Recognition of the amino-terminal helices of a PTS transporter EIIB subunit

A phenylalanine near the start of the chain, side by side with another, is the most distinctive residue of this site on the PTS transporter subunit EIIB from Fusobacterium. It lies in a short helix that, with a neighboring helix, presents a hydrophobic surface edged by charges. The binder is a helical miniprotein of 66 residues. Every structure and binding outcome described here comes from computation rather than experiment.

Target sequence: MKFFKNLFSKLNTEKNLDLDTVGDDMLLVIAKEYIEALGGKENIKNIYSCSTRLRVCLKENKIEKDKLIEKGAKKIIDLDDFNYQIVIGEKAIKLEENINRYLR

Starting binder sequence: SDEQFMEFADRADAEDLPEEAIIELMPEEDFRALRRMYRRNRRYFAPDAVRVLRRFMRRYRAYRAQ

The predicted pose of the binder on its target:
Amino acid sequence: MKFFKNLFSKLNTEKNLDLDTVGDDMLLVIAKEYIEALGGKENIKNIYSCSTRLRVCLKENKIEKDKLIEKGAKKIIDLDDFNYQIVIGEKAIKLEENINRYLR
Amino acid sequence: SDEQFMEFADRADAEDLPEEAIIELMPEEDFRALRRMYRRNRRYFAPDAVRVLRRFMRRYRAYRAQ
Repeated sequence: MKFFKNLFSKLNTEKNLDLDTVGDDMLLVIAKEYIEALGGKENIKNIYSCSTRLRVCLKENKIEKDKLIEKGAKKIIDLDDFNYQIVIGEKAIKLEENINRYLR
Repeated sequence: SDEQFMEFADRADAEDLPEEAIIELMPEEDFRALRRMYRRNRRYFAPDAVRVLRRFMRRYRAYRAQ
């Protein structure tokens, strides 16, 4: 069993995660969880922040919206089958930076 | 740094290391990053995650004290 993945998967299982109050160090963990919920790094064509939202283009229509909400997304907006906006709040820029660091 | 800790954690999981091996291999800088992350974000960890993490930290300190 993967020790750290199992440990971090239990974040916020009993409480709603509030991205505005989590530490920036936790945003590294959350970024990894977002990548998984978007179908893995191979599935993400591009992702960038715009205001308080993440704009994401996926290669396949594989998105686990419930997991994104569980990990602090406020809302998911479907633009089309492969393009989504994820409403984050003020931490959108930092979260995007962390996600893109993992994708490089 | 926090990023270095995440790299260590990713590698440990990729190699499916048991807890004992993680304790032996984990650099002290990365342990301090994990502890800092826990202290800052404790309210978001489920009770069983808290128990596992506190036991891990206790065992790590014991290992380093020998």

Each design is compared with the parent sequence, the best found up to that point, which at first is the starting binder. Substitutions always refer to the binder.

Under D2E + Y44M + F45Y, predicted binding is far worse, and the complex cannot be modelled reliably. In the parent, binder D2 lies near the like charge of target D25, Y44 hydrogen-bonds to target T21 and rests against L17 and V22, and loop residue F45 meets target L11 and M26. Glutamate keeps the charge, methionine removes a ring and hydroxyl, and tyrosine adds polarity beside a greasy patch. Any of these could contribute.

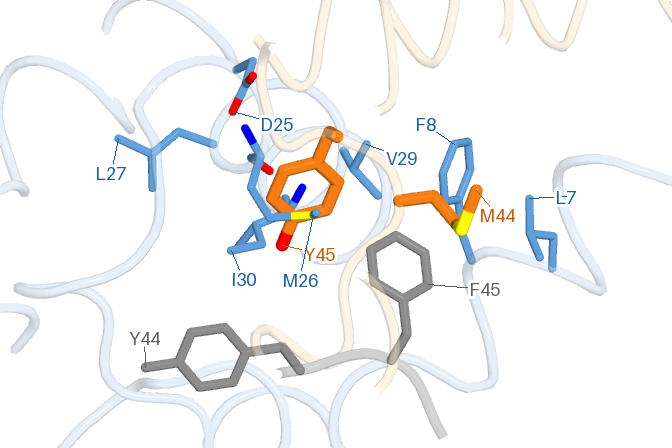
Y44M + F45Y laid onto the earlier pose near target L7, F8 and M26, with old side chains gray, new ones orange and target residues blue. Each close-up shows one of several predicted models, with close polar atoms joined by dashes; the text goes by what most predictions agree on, which may be fewer bonds.

Carrying F8Y + D13E + F45L, the modelled complex appears far less stable than the parent's, again with no dependable pose. Binder F8, in helix 1, had touched target F4, while binder D13 had hydrogen-bonded to the backbone of target F3, F4 and K5. A longer acid may miss that backbone, but the added hydroxyl at 8 and the lost ring at 45 are also candidates.

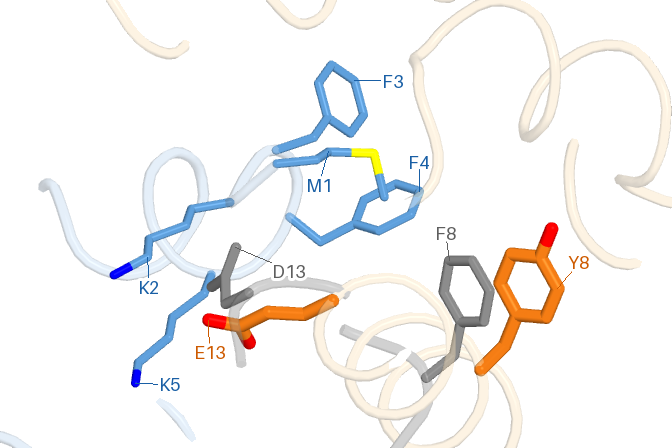
D13E + F8Y beside target M1 through K5.

Taken together, M6L + M37F + L53I appear to favor binding in the model. In helix 1, binder L6 keeps target L28 and exchanges V29 for F8. In helix 3, F37 covers target D25, M26 and V29 much as methionine did, and in helix 4, I53 retains target L7. Less flexible side chains may suit these surfaces, though this design cannot apportion the credit. It becomes the parent sequence.

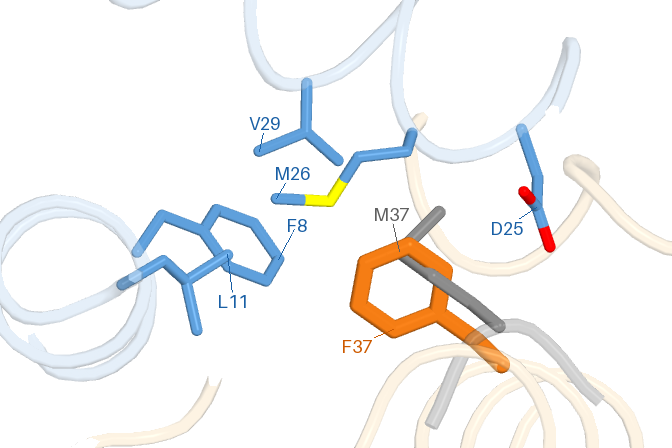
M37F among target F8, L11, D25, M26 and V29.

The design with D2M is a predicted improvement on its parent. The aspartate in helix 1 had no lasting contact, whereas methionine lies against target D25 and L28. Replacing a charge near an acidic residue with a nonpolar chain plausibly relieves repulsion and buries more surface. D2M is carried forward.

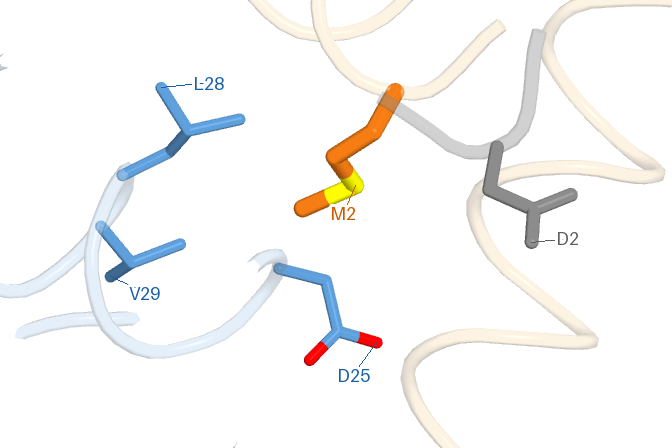
D2M beside target D25, L28 and V29.

Between the parent and D13I + F37W + R40Q, the better predicted binder is the parent, by a wide margin. Binder I13 still touches target F4 but loses the aspartate's hydrogen bonds. W37 keeps the phenylalanine's partners and adds target L11, while position 40 only grazes target D25 either way. The lost hydrogen bonds are a likely cost, although the bulkier ring may also matter.

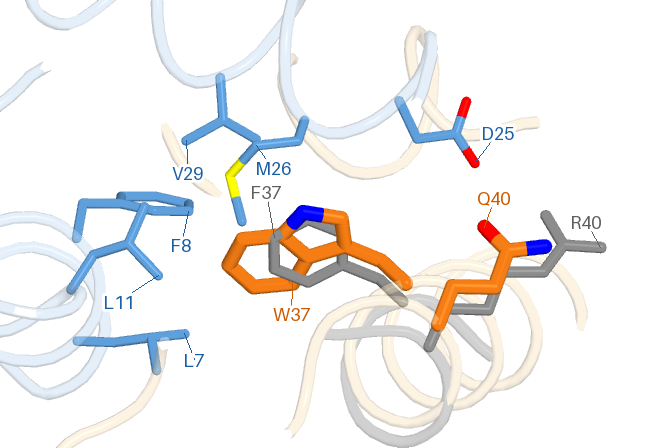
F37W + R40Q near target F8, L11, D25, M26 and V29.

Relative to the parent, D16Q leaves the predicted association about the same. This loop position goes from brushing target M1 and K2 to resting on M1 and hydrogen-bonding to its backbone. Binder D13 meanwhile loses a backbone hydrogen bond to target K2, which may offset the gain. The parent is retained.

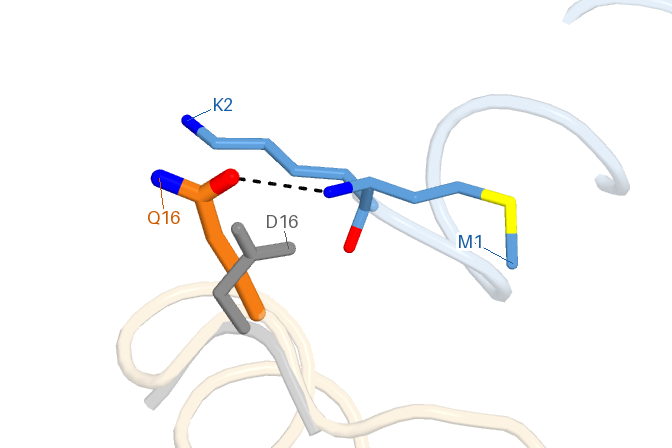
D16Q beside target M1 and K2.

Under A46V, predicted binding is essentially unaffected, and the parent stays. This loop residue keeps its main-chain hydrogen bond with target K10, an interaction that needs no particular side chain. Valine also leans on K10, but binder D48 ceases to, so one contact seems to replace another.

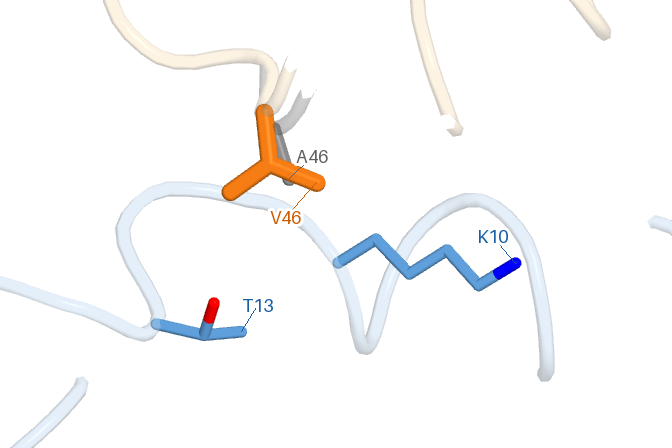
A46V near target K10 and T13.

Carrying D13Y, the modelled complex appears far less stable. Tyrosine lies against target K2 and K5 but makes none of the aspartate's hydrogen bonds, and binder A12, E19 and I22 lose contacts with target F3 or F4. The first turn of a helix exposes backbone NH groups, which a short carboxylate is well suited to cap. Loss of that cap probably loosens the surrounding interface.

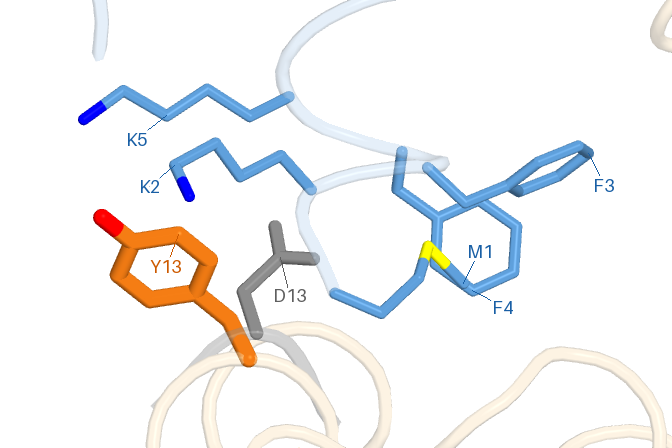
D13Y beside target M1 through K5.

Taken on its own, F37M is predicted to disfavor binding strongly. The phenylalanine spans target F8, D25, M26 and V29, but the restored methionine holds only D25, and binder F45 loses target L7. A broad, rigid ring seems to bridge the two target helices better than a flexible chain, suggesting that F37 contributed to the earlier gain.

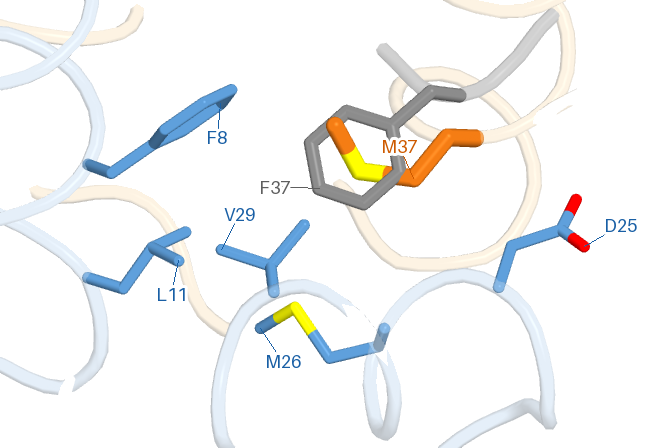
F37M among target F8, L11, D25, M26 and V29.

The design with D16Y + L34V + F37L is a large predicted regression. Binder Y16 settles against target M1 and K2, while V34, in helix 3, gives up a marginal contact with target F4. L37 retains target D25, M26 and V29 but falls short of F8. A weaker bridge between the helices is a reasonable explanation, though it is not tested separately.

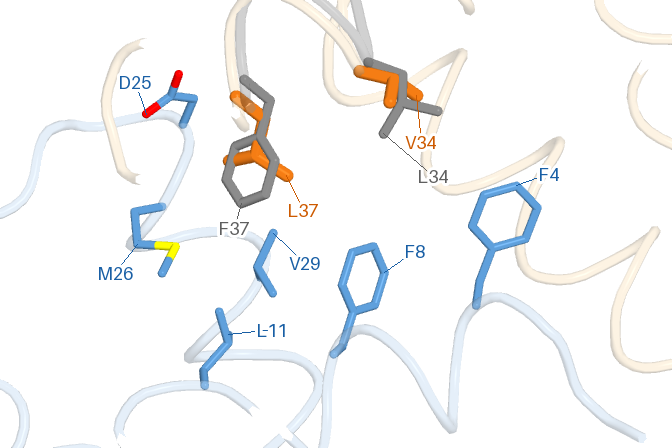
F37L + L34V near target F4, F8, D25, M26 and V29.

Of the parent and A9P, the parent is by far the better predicted binder, and the variant has no reliable pose. Binder A9 sits in helix 1 against target F4. Proline lacks a backbone NH and probably distorts this helix, which also carries D13.

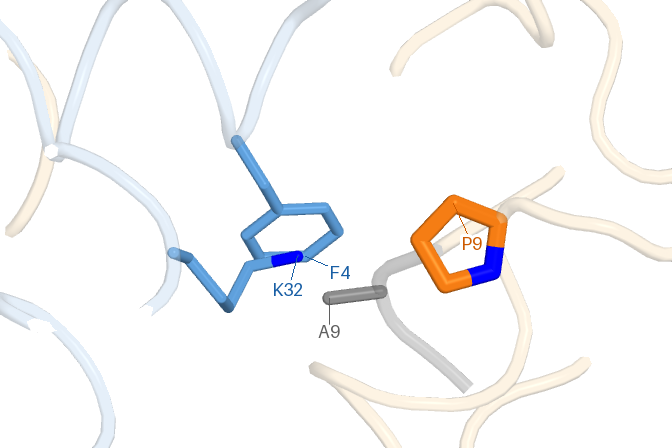
A9P laid onto the earlier pose near target F4 and K32.

Relative to the parent, A9L greatly weakens the predicted association. Leucine keeps target F4 and reaches target F8, yet binder F5 loses both rings and binder A12 loses F4. The larger side chain appears to crowd out its neighbors, so added contact at one position can cost the interface as a whole.

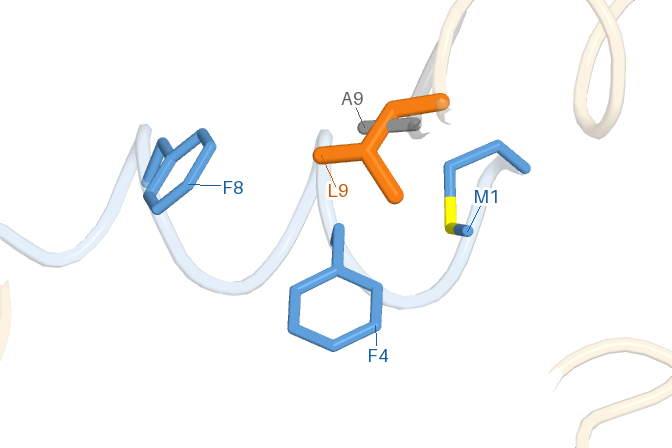
A9L near target M1, F4 and F8.

Under M2F + F45Y + A46S, predicted binding is worse. Binder F2 adds target V29 to the methionine's contacts with D25 and L28. However, Y45 keeps target L11 while losing L7, and S46 loses the main-chain hydrogen bond to target K10. The losses in this loop may outweigh the added contact, but the three effects cannot be separated.

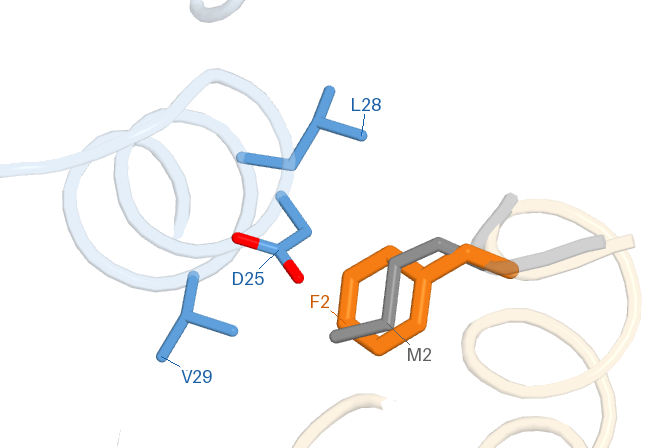
M2F beside target D25, L28 and V29.

Carrying E3D, the modelled complex appears about as stable as that of the parent, which is kept. The glutamate in helix 1 forms a salt bridge with target R101, whereas the shorter aspartate only skims R101 and L28. This ion pair seems to contribute little, as is common where water competes for the charges.

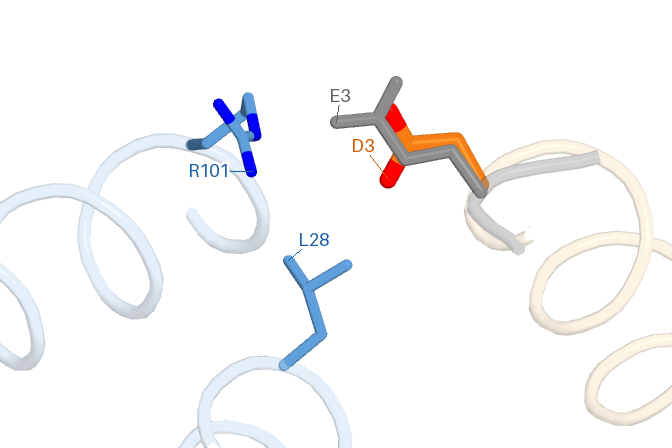
E3D near target L28 and R101.

Taken together, M2D + F37M + A49N are predicted to disfavor binding strongly. Binder D2 loses target L28 and again places a negative charge near D25. N49, in helix 4, hydrogen-bonds to the backbone of target L7 and K10. M37 here keeps all the phenylalanine's partners, so lost reach cannot be the whole story at that position. Both reversions are unfavorable in single-substitution comparisons, leaving the effect of N49 unknown.

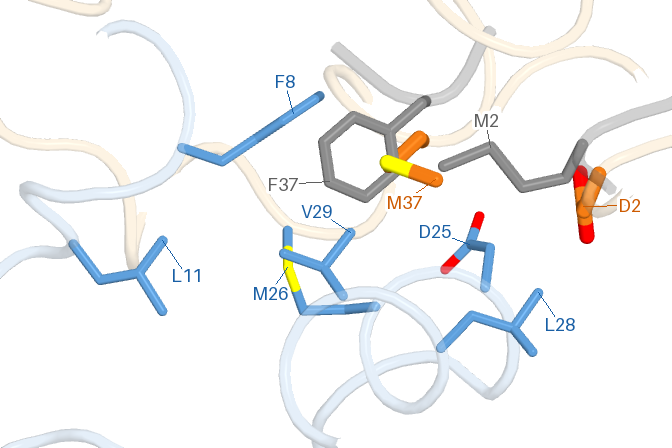
F37M + M2D near target F8, D25, M26, L28 and V29.

The design with F37A + A46E + D48I is a large predicted step down from the parent. Binder A37 scarcely reaches target D25 and M26, presumably leaving a gap. E46 preserves the main-chain bond to target K10, but I48, in helix 4, forfeits the aspartate's salt bridge to that lysine. Both the missing ring and the missing ion pair may count.

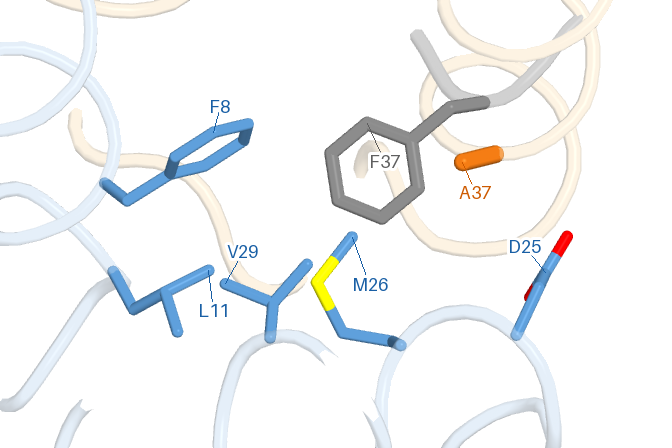
F37A among target F8, L11, D25, M26 and V29.

Between the parent and V52I, neither is clearly the better predicted binder. Isoleucine in helix 4 keeps the valine's contact with target F3 and extends to L7 and K10. The contacts do not explain why this brings no benefit, and the parent stands.

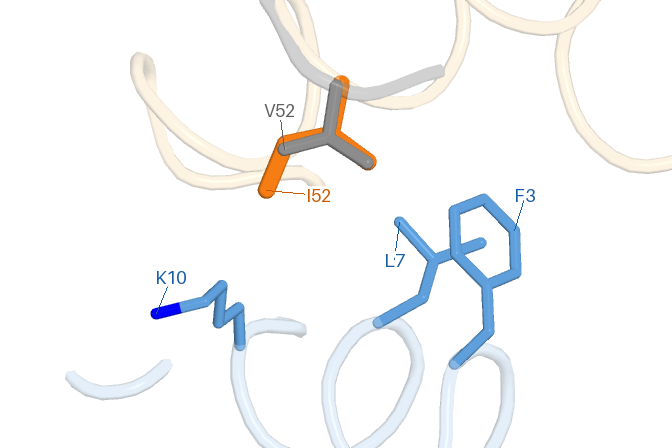
V52I beside target F3, L7 and K10.

The best design overall carries D2M + M6L + M37F + L53I. It is predicted to bind far better than the starting binder, and its interface is modelled with confidence.

Final binder sequence: SMEQFLEFADRADAEDLPEEAIIELMPEEDFRALRRFYRRNRRYFAPDAVRVIRRFMRRYRAYRAQ

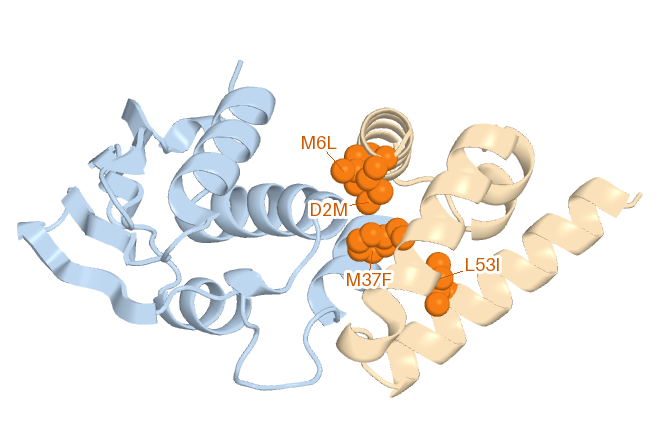
The whole final complex, with the target pale blue, the binder pale orange and side chains that differ from the start as orange spheres.

The predictions favor a binder that caps the target's first helix and closely covers the hydrophobic faces around it. Aspartate at binder position 13 supplies the cap, and alanine at 9 leaves room for neighbors to enclose target F4. Phenylalanine at 37 bridges target F8 with D25, M26 and V29, while methionine at 2 is preferred to an acid beside target D25 and L28. Binder L6, Y44, F45 and I53 extend the nonpolar surface and D48 pairs with target K10, although their individual worth is untested.

Binder positions 3, 16, 46 and 52 tolerate the modest single substitutions tried, with no predicted gain. The models argue against proline or bulk at 9, losing the aspartate at 13, a smaller or more flexible side chain at 37, and negative charge at 2.